# Editing an antibody against a PrcB C-terminal domain-containing protein

The target is a PrcB C-terminal domain-containing protein from Eubacteriales, or possibly one domain of it: MRHFYRMMTVIILTCIMLCGCSKENPPDKIADTDFTVITGSDIPEELQSLINERKKNPFSLTFTDQSYLYVVRGYGKQSCGGYKITVNDFCKREDGLYFDTELFGPKSDNPDERSSYPYIVIKTEYVDLPVSFSK

The starting antibody Fv, with each chain numbered sequentially: VH: EVKLVESGGDLVKPGGSLKLSCAASGFTFSTWTMSWVRQTPDKRLEWVATIDNDGSEIYYPDSVKGRFTISRDNAKNTLYLQIDSLKSEDTAIYFCARDWDEISLEYWGQGTSVTVSS VL: DIVMTQSPATLSVTPGDRVSLSCRASQTISPLLHWYQQKSHESPRLLIKFASVRASGIPSRFSGSGSGSDFTLSINSVEPEDVGVYYCQNAYSFPLTFGGGTKLEIK

Computed backbone of the complex, before any changes:
Amino acid sequence: MRHFYRMMTVIILTCIMLCGCSKENPPDKIADTDFTVITGSDIPEELQSLINERKKNPFSLTFTDQSYLYVVRGYGKQSCGGYKITVNDFCKREDGLYFDTELFGPKSDNPDERSSYPYIVIKTEYVDLPVSFSK
Amino acid sequence: EVKLVESGGDLVKPGGSLKLSCAASGFTFSTWTMSWVRQTPDKRLEWVATIDNDGSEIYYPDSVKGRFTISRDNAKNTLYLQIDSLKSEDTAIYFCARDWDEISLEYWGQGTSVTVSS
Amino acid sequence: DIVMTQSPATLSVTPGDRVSLSCRASQTISPLLHWYQQKSHESPRLLIKFASVRASGIPSRFSGSGSGSDFTLSINSVEPEDVGVYYCQNAYSFPLTFGGGTKLEIK
């Protein structure tokens, strides 16, 4: 009981300090990174298969071919359609690429009653850098 | 290359039953949503069923609900449509199609013909 | 159910003509509309998705436009191989519904 209580206290204090530091600690933005939002058949079939396996839950993934880096963010199952994903930022920092997105919706006056699985795919020139995802 | 081959269409009497099959190859069948669409003799197209990758979500129009059953066997790369209580208005060519993200039907088979006649 | 209305029912043209095919939905569905081409004795082929995006392998003479509930498929220079029936499809909500088709013929 006494050891468990002390370990819980240390964990709580560490989490508080790390949360504060991480909010102040992202490396400075070096540059915006050019990208194209791609949909449908422009998505490589192998990548679409990976998306199909994961899209029912929130997910993030990267995929490469010989020429491009593809970055994907999915928000999982939604009870209706009419959602939109916006890209707030895609940038390079000292420790890699950062992909900041946001889910909005539903925007329809007559919302689709079927479930939806919002995701966004971007394509950029290949670079061997890790990608950090918002939220 | 994506290939879809339907089979099981036949001449049947009203009130009868058929089971249609669609053999899939050239893609990872188990990760894709699949649909059935029929074309009636007047050349109209009618969507009749959709099944998601693992079979957890299935949809039908009211015109066939309760009579048609879509299913899939991912181990055999095969889509099925069980058609019961056949009516003359079920006379059509039945196509299976790969459904891109439950939105568009990008690949279609060649179809199998069902004729309901007394 | 969303009703898809296509016009004209039949369009007879000369090779090289620019043609436009109309599709109207019974409610706003943009951009969730697809176009299909069906040639004689063939299966339907996805032609245009999301109202305006050509499917893979579709010639650049085909284009789609429209917003709200009104959509147009355009062929800027008809070729003899374009003979067939063109269908629009609601992809907004179930039931997925098709228009009655426009038959394109060469004189």

All structures and binding effects described here are predicted by computer; none comes from an experiment.

## Around target Arg114 and Lys56

The first variant puts aspartate in place of L:Ser30 and glutamate in place of L:Leu96 (L: and H: mark the light and heavy chains; target residues have no prefix). Predicted binding is improved. The leucine only grazes Arg114, whereas glutamate forms a salt bridge with it, and in the shifted pose H:Tyr59 also rests against that arginine. Position L:30 has no lasting contact either way, so the new charge pair is the likelier cause. Both edits are kept in the reference, the best design so far and the basis for further edits.

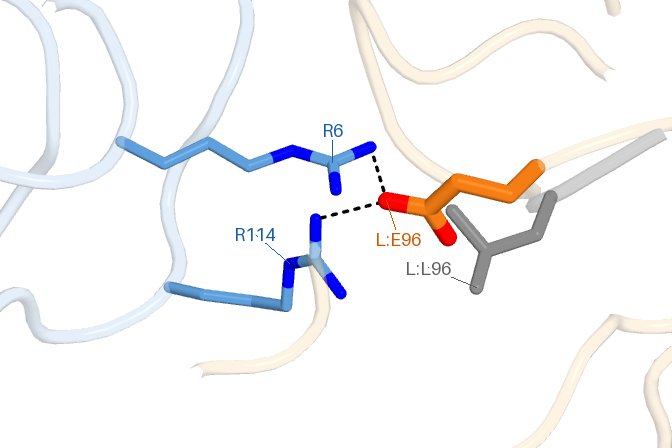
Glutamate in place of L:Leu96 near target Arg114, with the old side chain gray, the new one orange and target residues blue. These views use one predicted model apiece and draw its polar contacts as dashes; the text counts only contacts that most of the models share.

Tryptophan in place of H:Phe27, with phenylalanine in place of L:Leu32, gives a far poorer predicted binder. Either ring at H:27 just brushes Glu45, and the new phenylalanine scarcely reaches Gly82. L:Phe50 loses its packing against Thr39, but these small changes do not readily explain so large a drop.

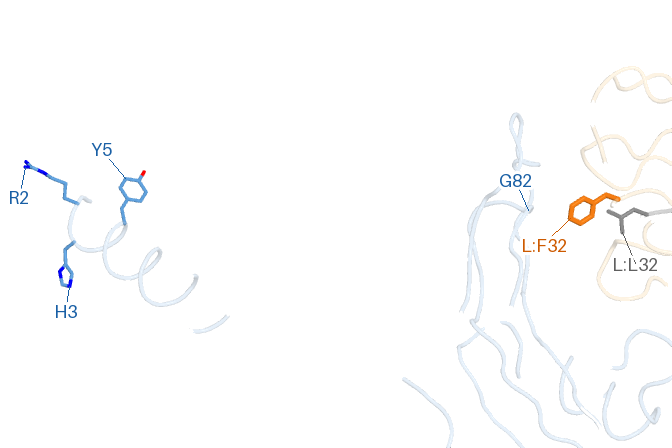
Phenylalanine in place of L:Leu32, with target Tyr5 and Gly82.

With serine in place of H:Thr31 and asparagine in place of H:Asp54, predicted binding is reduced. Serine keeps the threonine's contacts, adding packing with Ser49 and a hydrogen bond to Glu53. Asparagine, however, turns a salt bridge with Lys56 into a hydrogen bond, and H:Glu106 slips off Ser41. The lost charge attraction may outweigh the gains.

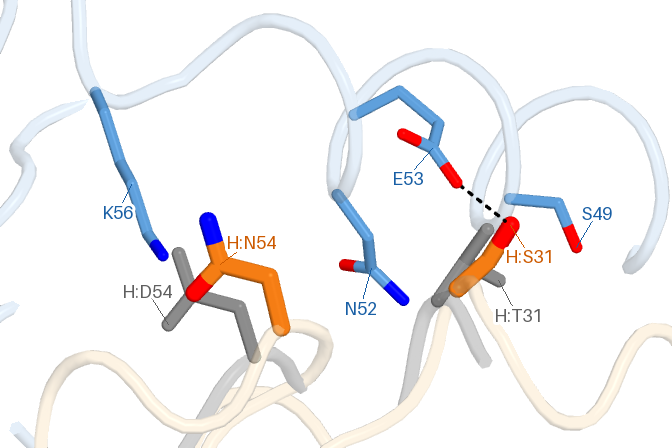
Serine in place of H:Thr31 and asparagine in place of H:Asp54, with target Ser49, Asn52, Glu53 and Lys56.

Next come lysine in place of H:Asn53 and isoleucine in place of L:Phe94, and the predicted effect is negative. Isoleucine still lies against Arg114 and gains a backbone hydrogen bond to Asp112, while H:Glu106 again loses its packing with Ser41. The lysine makes only glancing contacts, and its positive charge may be unwelcome near Lys56.

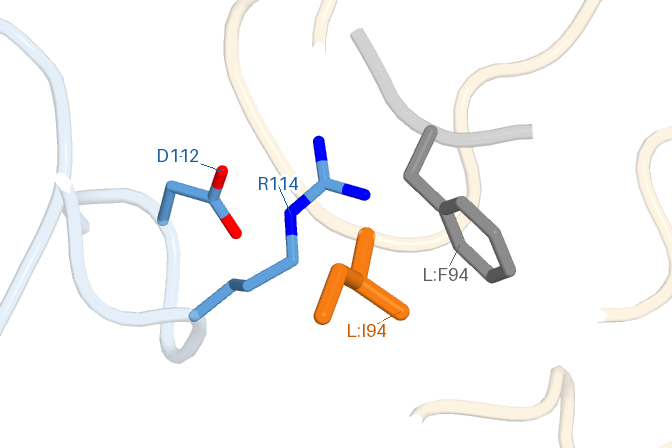
Isoleucine in place of L:Phe94, with target Asp112 and Arg114.

## The second and third heavy-chain loops

Glutamine in place of H:Glu57 and leucine in place of H:Trp100 leave predicted binding about unchanged. Glutamine gives up a salt bridge with Lys77. Tryptophan covers Thr39, Gly40 and Ile43 and hydrogen-bonds to Gln48 and Tyr119, while the smaller leucine only packs against Gly40 and Gln48. The contacts do not explain why these losses cost so little. Neither edit is kept.

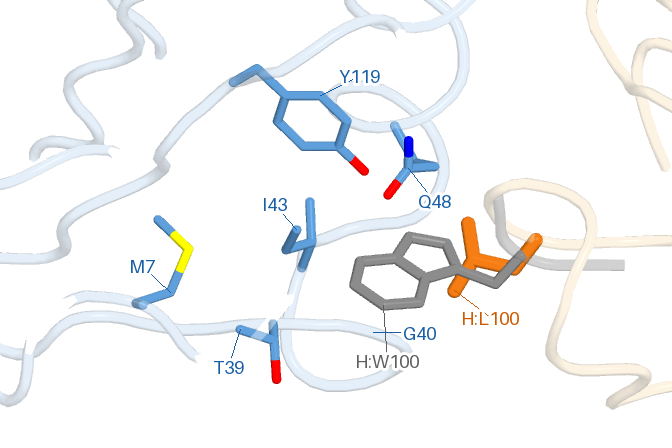
Leucine in place of H:Trp100, with target Thr39, Gly40, Ile43, Gln48 and Tyr119.

Asparagine in place of both H:Phe27 and H:Asp52 is predicted to be damaging. Position H:27 loses only a faint contact with Glu45, but H:52 loses its salt bridge with Lys56. As the pose moves, H:Ser56 also lets go of that lysine. New hydrogen bonds to Glu45 and Ser41 apparently fail to compensate, suggesting again that this reference benefits from acids around Lys56.

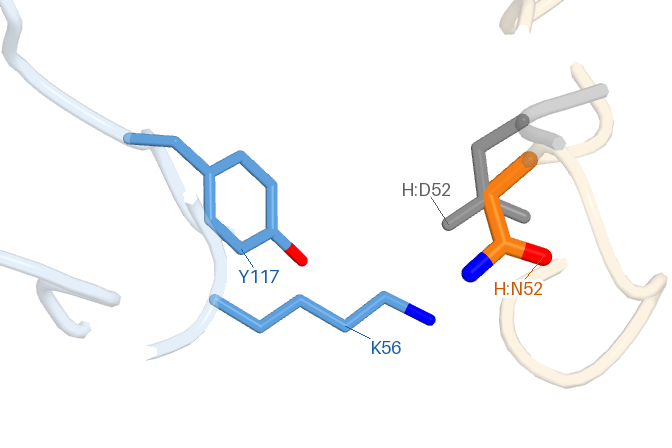
Asparagine in place of H:Asp52, with target Lys56 and Tyr117.

A variant with aspartate in place of H:Glu102 and tyrosine in place of L:Phe94 is a poorer predicted binder. The shorter acid loses a marginal contact with Arg114, and tyrosine only skims the arginine that phenylalanine packs against. The pose shifts, separating H:Asp101 from Tyr119 and breaking the hydrogen bond from H:Trp100 to Gln48. Even conservative edits can disturb contacts elsewhere.

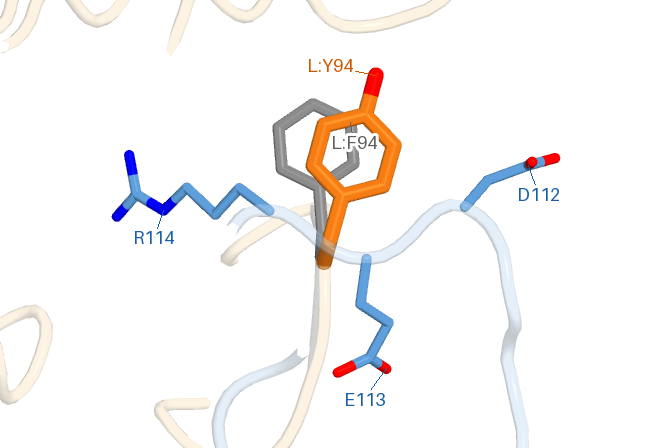
Tyrosine in place of L:Phe94, with target Asp112, Glu113 and Arg114.

Arginine in place of H:Trp100, together with serine back in place of L:Asp30, is predicted to be tolerated, with no clear gain or loss. Arginine lacks the ring's contacts with Thr39, Ile43 and Tyr119, but it lies along Gly40 and Gln48 and hydrogen-bonds to both, which may compensate. Neither residue at L:30 holds the target steadily. The reference stays as it is.

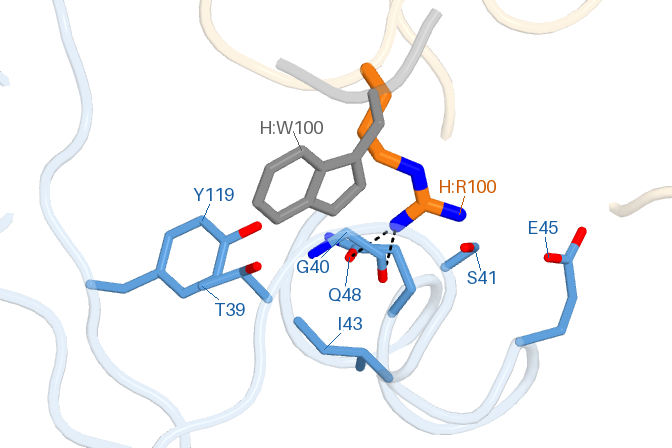
Arginine in place of H:Trp100, with target Thr39, Gly40, Ile43, Gln48 and Tyr119.

With leucine in place of both H:Asp101 and L:Phe94, predicted binding is sharply reduced. No reliable pose emerges, so only the old contacts offer clues. The aspartate forms a salt bridge with Lys55 and a hydrogen bond to Tyr119, neither of which a leucine side chain can supply. Removing the ring beside Arg114 may add to the damage.

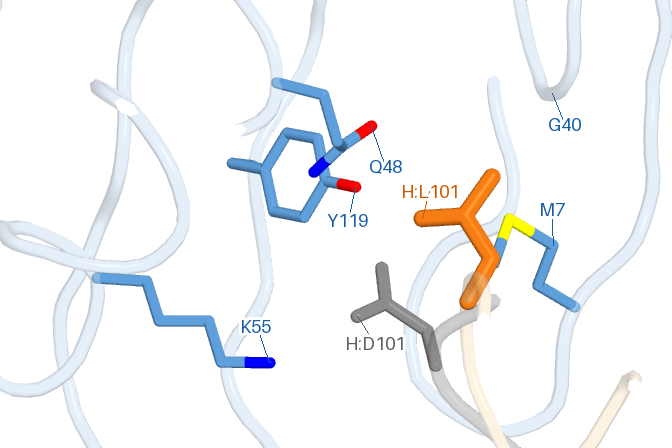
Leucine in place of H:Asp101, with target Gln48, Lys55 and Tyr119.

## Along the target helix from Glu45 to Lys55

Valine in place of H:Thr31 and aspartate in place of L:Pro31 make a far better predicted binder. Valine has a methyl where threonine has a hydroxyl. It keeps the backbone hydrogen bond to Asn52 but settles against Glu45, Gln48 and Ser49 instead of Glu53. In the shifted pose, H:Thr28 and H:Trp32 gain hydrogen bonds to Glu45, and the new aspartate just reaches Lys84.

The salt bridges from H:Asp52 and H:Asp54 to Lys56 disappear, as does that from H:Glu57 to Lys77, so their value seems to depend on the pose. A closer fit to the helix and attraction to Lys84 may both contribute. This variant becomes the reference.

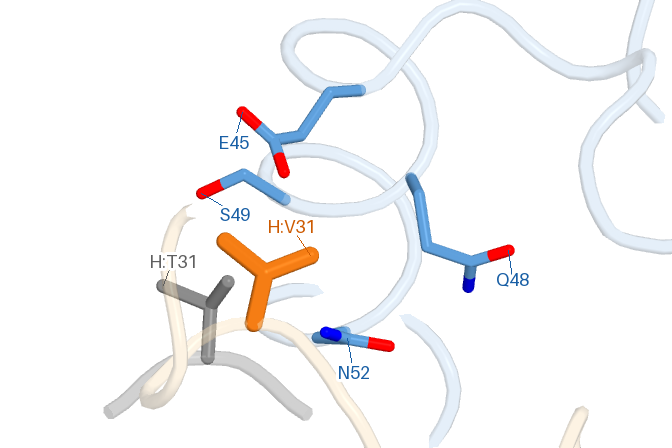
Valine in place of H:Thr31, with target Glu45, Gln48, Ser49 and Asn52.

Putting phenylalanine in place of H:Trp100 and aspartate in place of H:Glu102 has a negative predicted effect. Phenylalanine still covers Thr39 and Gly40, but this smaller ring, with no hydrogen-bond donor, loses the contacts with Ile43, Gln48 and Tyr119. Either acid at H:102 meets the target only lightly. The ring is a plausible cause, although leucine is tolerated there in the earlier reference.

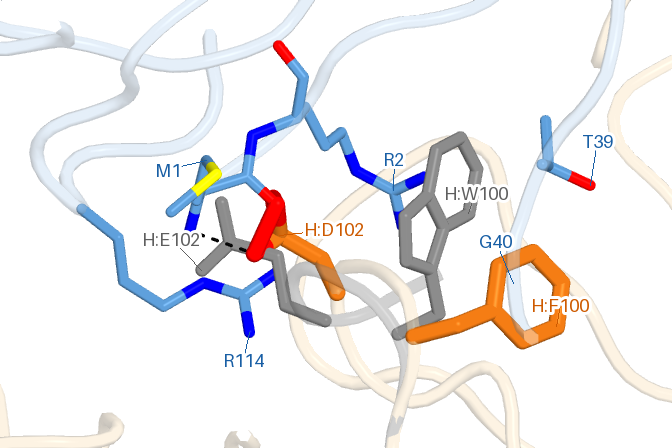
Phenylalanine in place of H:Trp100 and aspartate in place of H:Glu102, with target Thr39, Gly40 and Arg114.

Tyrosine in place of H:Val31 and tryptophan in place of H:Asp101 are predicted to be severely damaging. Tyrosine keeps the valine's contacts except for Gln48. Tryptophan forfeits both Lys55 and Tyr119 and merely brushes Tyr117, while H:Trp32 and H:Trp100 lose contacts with Gln48. As with leucine at H:101, losing the small acid is a likely cause, though the two edits cannot be separated.

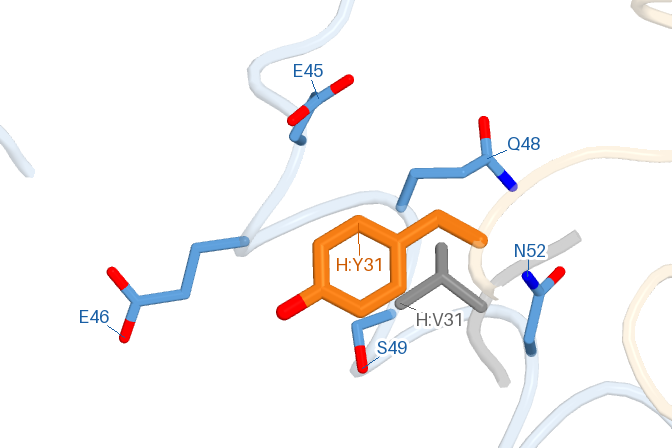
Tyrosine in place of H:Val31, with target Glu45, Gln48, Ser49 and Asn52.

## The light chain near target Lys84

Predicted binding is greatly reduced by tryptophan in place of L:Asp31 and aspartate in place of L:Phe50. Tryptophan leans on Lys84 and Lys107 but offers them no opposite charge, and L:50 loses its hold on Thr39. The pose also shifts, costing H:Val31 and H:Trp32 contacts with the helix. The added packing seems a poor trade for these losses.

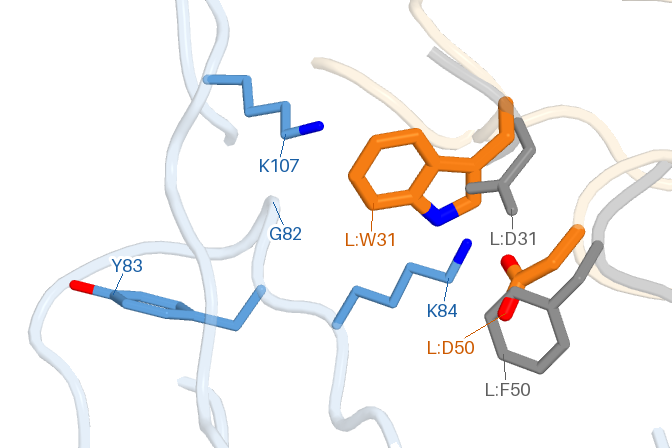
Tryptophan in place of L:Asp31 and aspartate in place of L:Phe50, with target Lys84 and Lys107.

Arginine in place of H:Trp100 returns, now with proline in place of L:Asp31, and the result is a much poorer predicted binder. Arginine engages Gly40 and Gln48 as before, while proline loses the light contact with Lys84. H:Thr28 and H:Val31 leave Glu45, and H:Asp52 rejoins Lys56, recalling the earlier pose. Since arginine is tolerated in that earlier setting, the cost may come from the missing aspartate, from a greater need for tryptophan in this reference, or both.

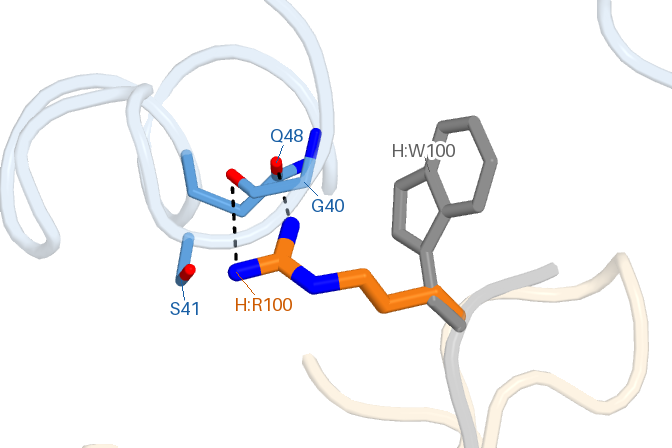
Arginine in place of H:Trp100, with target Gly40, Ser41 and Gln48.

Methionine in place of H:Glu102 and aspartate in place of L:Leu32 are predicted to be advantageous. Methionine finds no stable partner where glutamate grazes Arg114 and Ser115. The aspartate turns a position with no lasting contact into a salt bridge with Lys84, the more evident explanation for the gain. Both edits are kept.

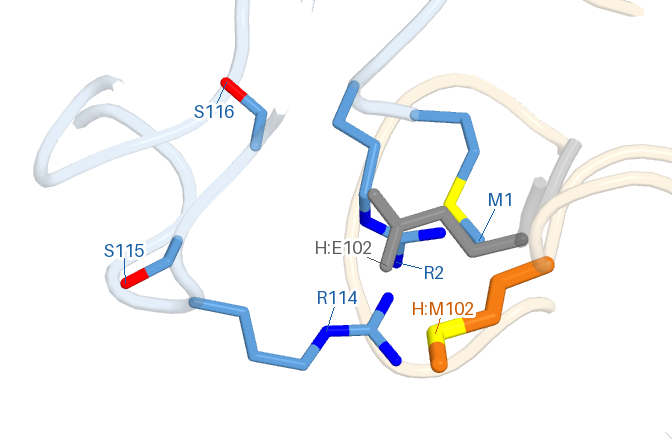
Methionine in place of H:Glu102, with target Arg114, Ser115 and Ser116.

## The whole interface

That variant is the best overall and a far better predicted binder than the start. It carries H:Val31, H:Met102, L:Asp30, L:Asp31, L:Asp32 and L:Glu96.

Its sequence: VH: EVKLVESGGDLVKPGGSLKLSCAASGFTFSVWTMSWVRQTPDKRLEWVATIDNDGSEIYYPDSVKGRFTISRDNAKNTLYLQIDSLKSEDTAIYFCARDWDMISLEYWGQGTSVTVSS VL: DIVMTQSPATLSVTPGDRVSLSCRASQTIDDDLHWYQQKSHESPRLLIKFASVRASGIPSRFSGSGSGSDFTLSINSVEPEDVGVYYCQNAYSFPETFGGGTKLEIK

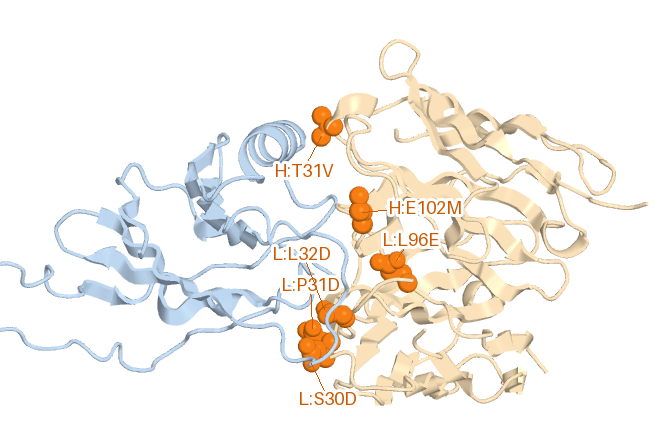
The final complex, with the target pale blue, the binder pale orange and side chains that differ from the start as orange spheres.

Because every variant pairs two edits, preferences at single positions are inferences. Above all, the predictions favor acids facing the target's basic residues. In the final model, L:Glu96 pairs with Arg114, L:Asp31 and L:Asp32 with Lys84, L:Asp30 with Lys107, and H:Asp101 with Lys55.

Along the helix, they favor a compact nonpolar residue at H:31, with H:Thr28 and H:Trp32 hydrogen-bonding to Glu45. Aromatic rings supply much of the remaining packing: H:Trp100 across Thr39, Gly40, Ile43 and Tyr119, L:Phe50 against Thr39, and L:Phe94 and H:Tyr59 against Arg114.

The predictions argue against hydrophobic replacements for H:Asp101, bulky rings at L:31 or L:32, and exchanging L:Phe94 or, in the final pose, H:Trp100. They also disfavor recovering a salt bridge to Lys56 at the expense of the contacts around Glu45.